Q: The target is a ricin B lectin domain-containing protein from Didymosphaeriaceae: MSSKKLGKRGVTDYFDSHSYYRFHHEARPDETLYITDSDGNVDMGQFNTSSSENWQLYYQQGRWFIRPYATSVDLSWTEYQLGLAKDDKGNVGALPKLAKRSGELGQQWTFAQVDDGNGGFGFKISNALLGNTSFLALTGDGGQPGMQSSSEGTVWDMQINRQAGNPGVDNSYEDVANFEVCFA

The starting minibinder is: EEIDFDEVDYADLYEQAKGMTPEEIERLFYRYVKENYPGFSLEQVVFEARKLHWEFKQFYKRQKKKEQ

The two are predicted to dock like this:
């Protein structure tokens, strides 16, 4: 939708929803975000090792939904999107984790473009559940994905992966229902 | 139709890009794609230029490492 931004400001969408992307973190550029297990947990792993390192970025109503890789022969995660869960200490929204596809705030992501110091752009990634002062990073001594309030170590390099093909299963381009609005 | 990224002279582009902002480098790639692929729609130009820019960043990072 957002037609006023697109129509008056030219082409403004940075990501192509018809492509898959890899998420590289600035601190560990040879690793990518991937799905580690059948519970929908995510972690960083060696680049070009798992097909689950490929993610569709789907735009709806000013927010991005991060959808797992899916093909006609691998439909394991087609009803899921990256969301936020509690960590081991009970902190709400601390832990990126797959959740059943919905329009809830915890599944609504934003990407802020920044100078990456390498001749191009990187992205700081925030979530509507936590607001724009909390960012996806590699947290703690283990370096696992997590949300943090500090802006240090929060820049991601987004790589389009042409070899993964295009998102093309039945619900790849379907809007989420019940898009949750973040107003008081 | 796709761009053959293997034919891009990244070393030459790196020398041109010295002193440029990321925005200036992005515009350089928009111009490159538009001039070499005049049949592309505006959306294709933007998308392909951004793919090329990403590849260039990887070269840029490697060059910075060597110069350290």
């Amino acid at each position: 939708m957002s037609s006023k931004k697109l129509g008056k400001r030219g082409v403004t969408d940075y990501f192509d929803s018809h492509s898959y992307y890899r998420f590289h973190h600035e601190a560990r550029p040879d690793e990518t975000l991937y799905i580690t297990d059948s519970d929908g947990n995510v972690d960083m792993g060696q680049f070009n090792t798992s097909s689950s390192e490929n993610w569709q970025l789907y735009y709806q109503q000013g927010r991005w939904f991060i959808r797992p890789y899916a093909t006609s022969v691998d439909l394991s995660w087609t009803e899921y999107q990256l969301g936020l869960a509690k960590d081991d200490k009970g902190n709400v929204g601390a832990l990126p984790k797959l959740a059943k596809r919905s329009g809830e705030l915890g599944q609504q992501w934003t990407f802020a473009q920044v100078d990456d110091g390498n001749g191009g752009f990187g992205f700081k990634i925030s979530n509507a559940l936590l607001g724009n002062t909390s960012f996806l990073a590699l947290t703690g001594d283990g370096g696992q994905p997590g949300m943090q309030s500090s802006s240090e170590g929060t820049v991601w390099d987004m790589q389009i992966n042409r070899q993964a093909g295009n998102p093309g299963v039945d619900n790849s381009y379907e809007d989420v229902a019940n898009f949750e609005v973040c107003f008081a | 139709e796709e761009i053959d990224f293997d034919e891009v002279d990244y070393a030459d582009l790196y020398e041109q890009a010295k002193g440029m902002t990321p925005e200036e480098i992005e515009r350089l790639f928009y111009r490159y794609v538009k001039e070499n692929y005049p049949g592309f729609s505006l959306e294709q130009v933007v998308f392909e230029a951004r793919k090329l820019h990403w590849e260039f960043k990887q070269f840029y990072k490697r060059q910075k490492k060597k110069e350290q």

A: Every structure and binding effect discussed here is a computational prediction, not a measurement.

Q: How does F47H alter the way the binder recognises the target?

A: Predicted recognition worsens sharply. F47, on the binder's third helix, rests against target D16 and I160. Histidine is smaller and more polar, so it probably suits the greasy I160 less well, though this mutant has no reliable pose to inspect.

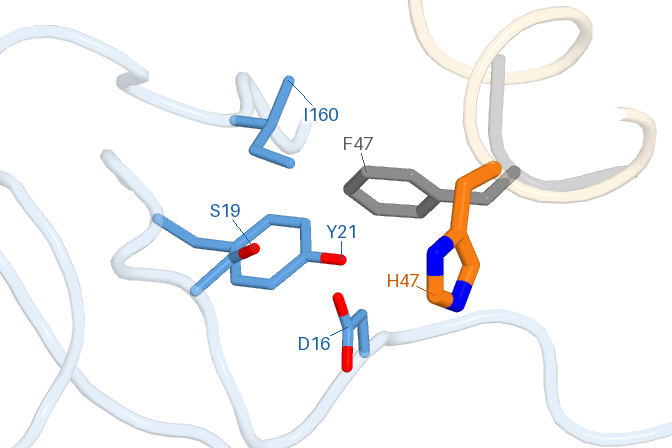
F47H overlaid on the earlier pose, with the old side chain gray, the new one orange and target D16, S19, Y21 and I160 blue. Dashes in these pictures mark polar contacts in a single prediction; a bond that most other predictions lack is treated as absent in the text.

Q: Is E26T expected to raise or reduce affinity?

A: It is expected to reduce it. E26, on the binder's second helix, lies against target F121. Threonine may be too short to reach that ring and is less comfortable in a helix. Where the mutant sits is uncertain.

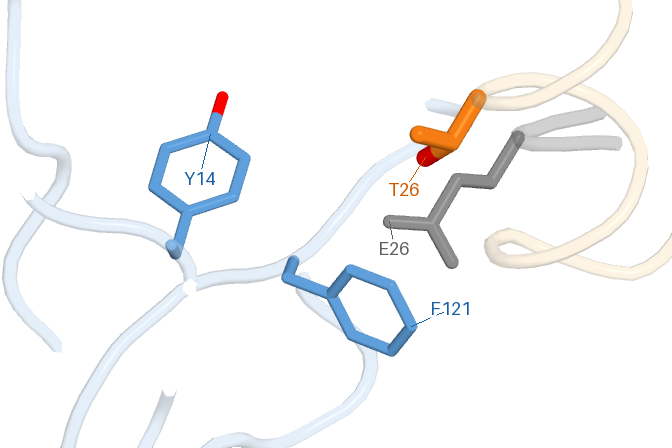
E26T beside target Y14 and F121.

Q: Is the interaction likely to be reinforced by R50I?

A: No, it is likely to be badly undermined. Binder R50, in helix 3, hydrogen-bonds to the backbone of target D13 and Y14 and leans on Y14. Isoleucine's side chain cannot make such bonds, which may explain why no convincing pose emerges.

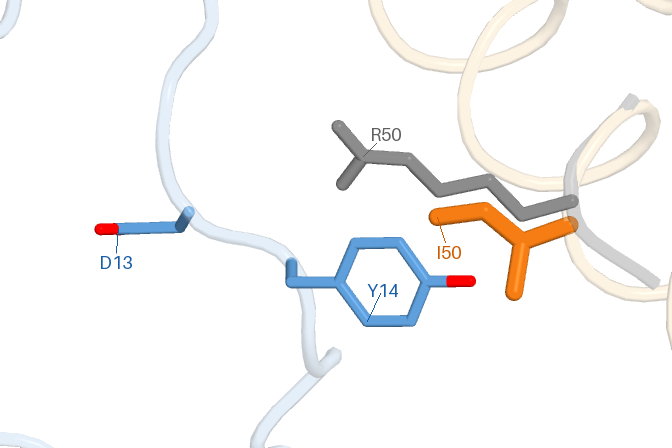
R50I overlaid on the earlier pose, near target D13 and Y14.

Q: Can H53T+W54N+Y60A out-bind the working design?

A: No, it is predicted to fall far short, with no dependable pose. Along binder helix 3, H53 hydrogen-bonds to the target's G119 backbone, W54 bonds to target D157 and lies against Q159, and Y60 covers target N118 and G119. Replacing these rings probably strips away much of the contact surface, but their effects cannot be separated.

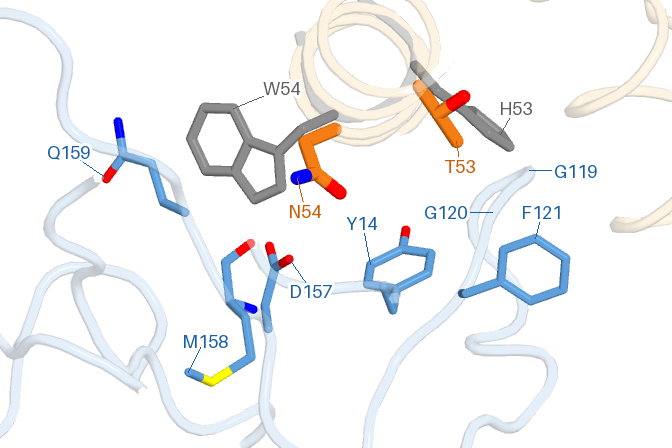
W54N and H53T overlaid on the earlier pose, near target G119, F121, D157 and Q159.

Q: What does E23P do to recognition?

A: Modelled recognition becomes much worse. Binder E23 touches target F121 from helix 2. Proline lacks the backbone hydrogen that helices use for bonding and may disturb this segment, although the mutant cannot be placed reliably.

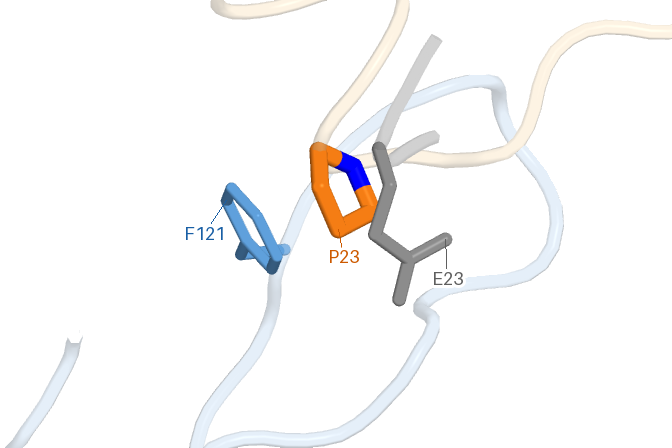
E23P beside target F121.

Q: Should E1M+E15R+E43R enhance or reduce affinity?

A: It is expected to enhance it, and this becomes the working design. In binder helix 3, E43 only grazes target V11, whereas R43 forms a salt bridge with target D16. Binder positions 1, in a loop, and 15, in helix 1, make no lasting contact before or after, and binder F47 loses contact with target I160. Placing a positive charge near an aspartate plausibly helps, but no mutant isolates it.

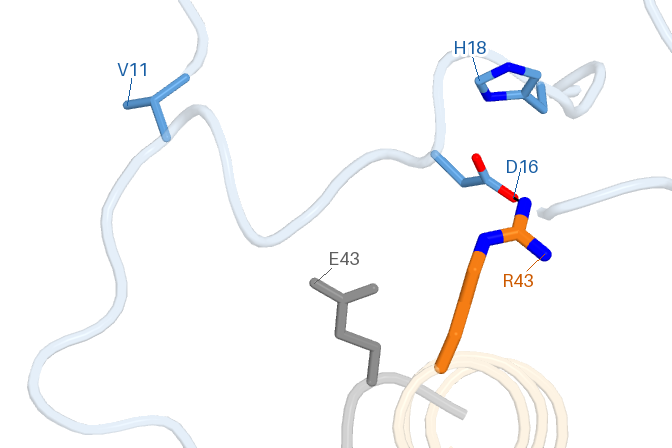
E43R with target V11, D16 and H18.

Q: Is V46I+E55P+K61H likely to strengthen the interaction?

A: No, it is predicted to weaken it greatly, leaving no trustworthy pose. Binder K61 rests on target N118, while binder V46 and E55 have no steady target partner. A proline in the middle of helix 3 could bend the main binding surface, though the other mutations may contribute.

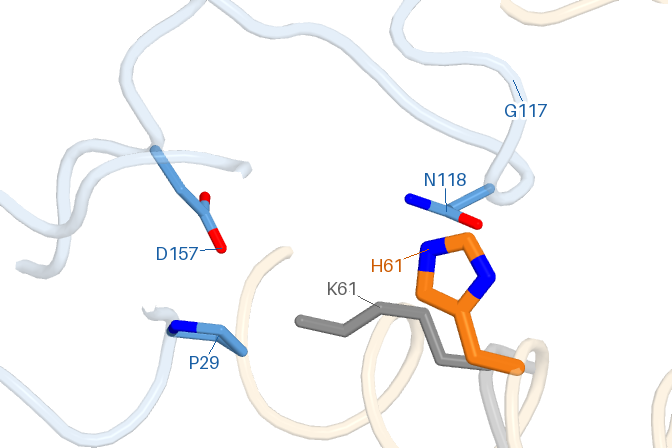
K61H overlaid on the earlier pose, near target G117, N118 and D157.

Q: Can V46G+K57N bind more tightly than the working design?

A: No, its computed binding falls far behind, and its placement is unclear. Binder K57 forms salt bridges with target D116 and D157 and hydrogen-bonds to the F121 backbone. Short, neutral asparagine cannot replace that charge pairing, and glycine may also loosen helix 3.

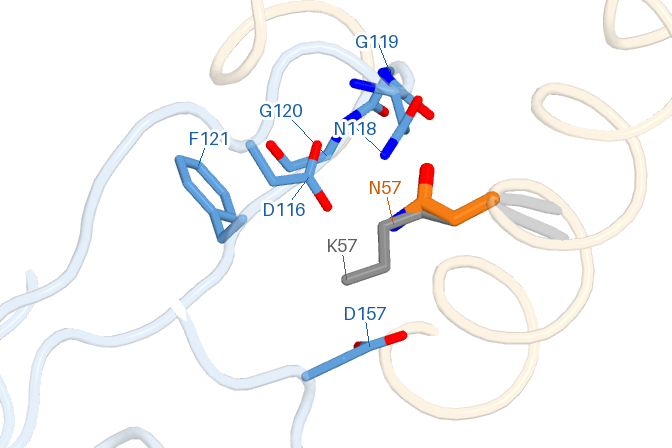
K57N overlaid on the earlier pose, near target D116, F121 and D157.

Q: How does recognition change with E26D+W54K+K61I?

A: It is predicted to deteriorate severely, with no settled pose. Binder W54 lies against target H24, D157 and Q159, a patch that flexible lysine probably covers poorly. The shorter side chains at binder positions 26 and 61 may also lose target F121 and N118, respectively, so the cause remains open.

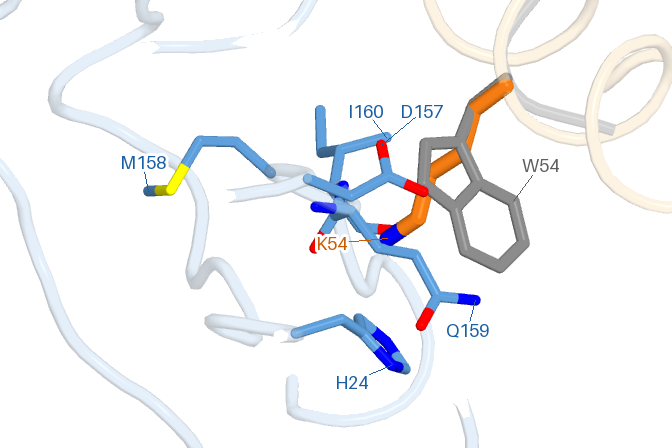
W54K overlaid on the earlier pose, near target H24, D157 and Q159.

Q: Is F56S expected to be affinity-enhancing or affinity-reducing?

A: It is expected to be strongly reducing. Binder F56 only brushes target G119, and the mutant has no reliable pose, so the contacts do not explain this. Perhaps the ring supports helix 3 within the binder's own fold.

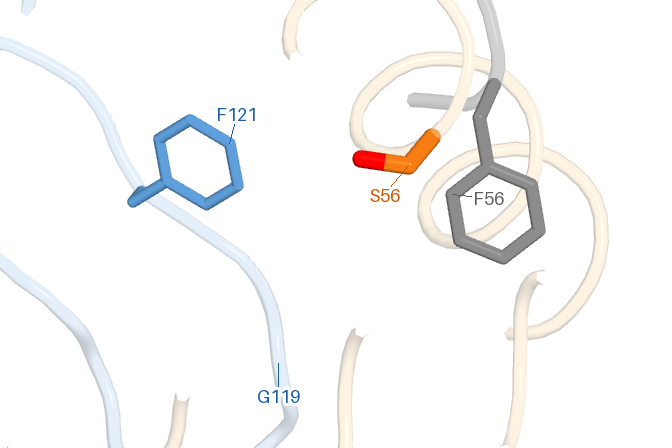
F56S near target G119 and F121.

Q: Is Q63M likely to reinforce the interaction?

A: Yes, reinforcement is predicted, and Q63M joins the working design. Neither side chain, late in binder helix 3, steadily touches the target. Elsewhere, binder R43 gains contact with target H18, and binder F47 trades target D16 for I160 and N161. Binder E48 loses a salt bridge to target R162, and binder H53 leaves target G120. Any benefit seems indirect.

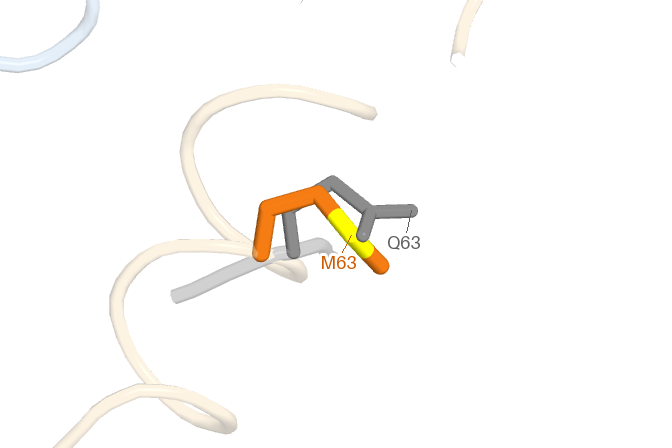
Q63M, with no target residue close enough to draw.

Q: Can R50L out-bind the working design?

A: No, it is predicted to fall far short, without a credible pose. Binder R50 now hydrogen-bonds to the target's Y14 backbone and touches Y14 and I160. Leucine suits helices better than isoleucine yet also fares badly, suggesting that this site needs a hydrogen-bond donor or positive charge.

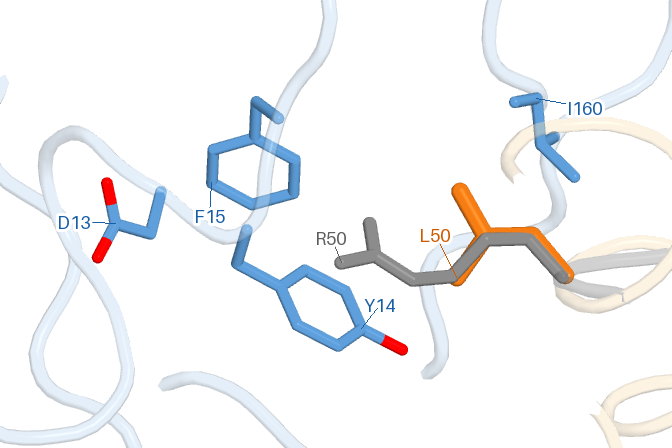
R50L overlaid on the earlier pose, near target D13, Y14 and I160.

Q: How does E26A+W54F+K57N affect recognition?

A: Computed recognition worsens greatly, and the pose is unresolved. Binder E26 by now only skims target Y14 and F121. Phenylalanine keeps a ring at binder position 54 but cannot hydrogen-bond to target D157, while K57N removes the charge paired with target D116 and D157. Neglecting these aspartates is a plausible cause, though no single mutation can be blamed.

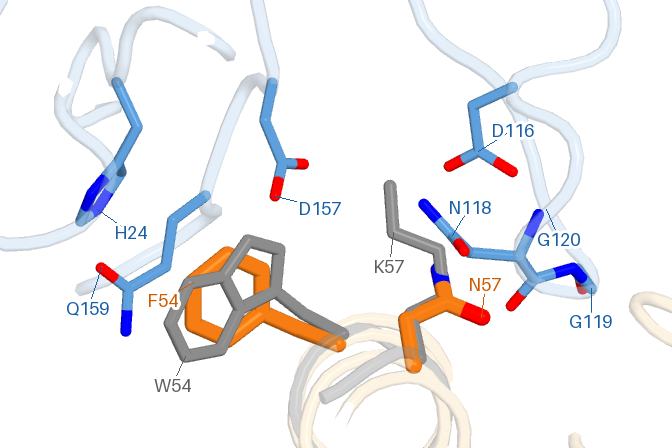
W54F and K57N overlaid on the earlier pose, near target H24, D116, D157 and Q159.

Q: Would R50K+K64R be expected to raise or lower affinity?

A: It is expected to raise it, and both mutations enter the working design. Binder K50 keeps the hydrogen bond to the target's Y14 backbone and the I160 contact, while leaning on D16 instead of Y14. Binder R64 retains hydrogen bonds to the target's G117 backbone and N118 and adds packing against G117. Binder V46 also reaches target D16. Both swaps preserve charge and may refine the fit, but their shares are unknown.

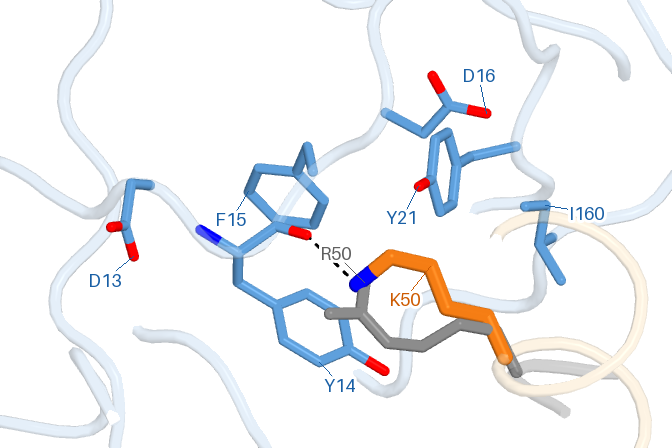
R50K with target Y14, D16 and I160.

Q: Is the interaction likely to be reinforced by R27I+R43E+K50R?

A: No, it is predicted to be heavily undermined, and the pose shifts. Binder R43 hydrogen-bonds to the backbone of target H18 and A164, whereas E43 finds no steady partner. Binder V46 loses target D16, and binder F47 loses target N161 and Q163. New contacts, including a salt bridge from binder R50 to target D13, apparently fail to compensate. Since earlier working designs tolerate R50, R43E is a reasonable suspect, although binder position 27 in helix 2 could matter without touching the target.

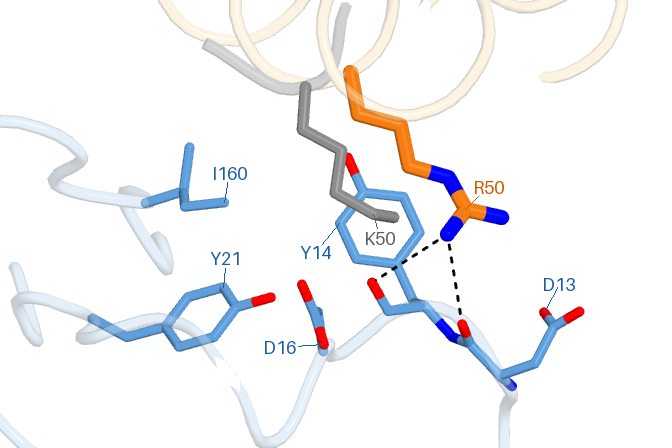
K50R with target D13, Y14, D16 and I160.

Q: Which design comes out best overall?

A: The one carrying E1M+E15R+E43R+R50K+Q63M+K64R, which is predicted to bind far better than the start and has a confidently modelled interface: MEIDFDEVDYADLYRQAKGMTPEEIERLFYRYVKENYPGFSLRQVVFEAKKLHWEFKQFYKRMRKKEQ

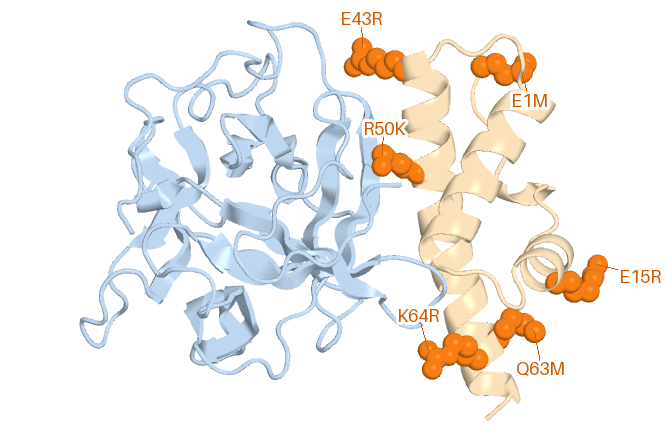
The final complex, with the target pale blue, the binder pale orange and side chains that differ from the start as orange spheres.

Q: What does this target want from a binder?

A: The predictions favor an intact helix 3 presenting aromatic and positively charged side chains. Binder F47 supplies a nonpolar ring against target I160 through Q163, and binder W54 a broad ring that also hydrogen-bonds to target D157. Binder K57 pairs with target D116 and D157. Position 50 favors lysine or arginine to reach the target's Y14 backbone, and position 43 appears to favor arginine near target H18.

Binder H53, Y60, K61 and R64 line the target loop from G117 to G119, while binder P22, E23 and E26 meet target F121 from helix 2. The evidence for positions 43, 53, 54, 57, 60, 61 and 64 comes from combined mutations, so those preferences are less certain.

The predictions argue against histidine at 47, purely hydrophobic side chains at 50, shortening E26 and adding prolines to the binding helices. They also favor keeping F56, even though it has little contact with the target.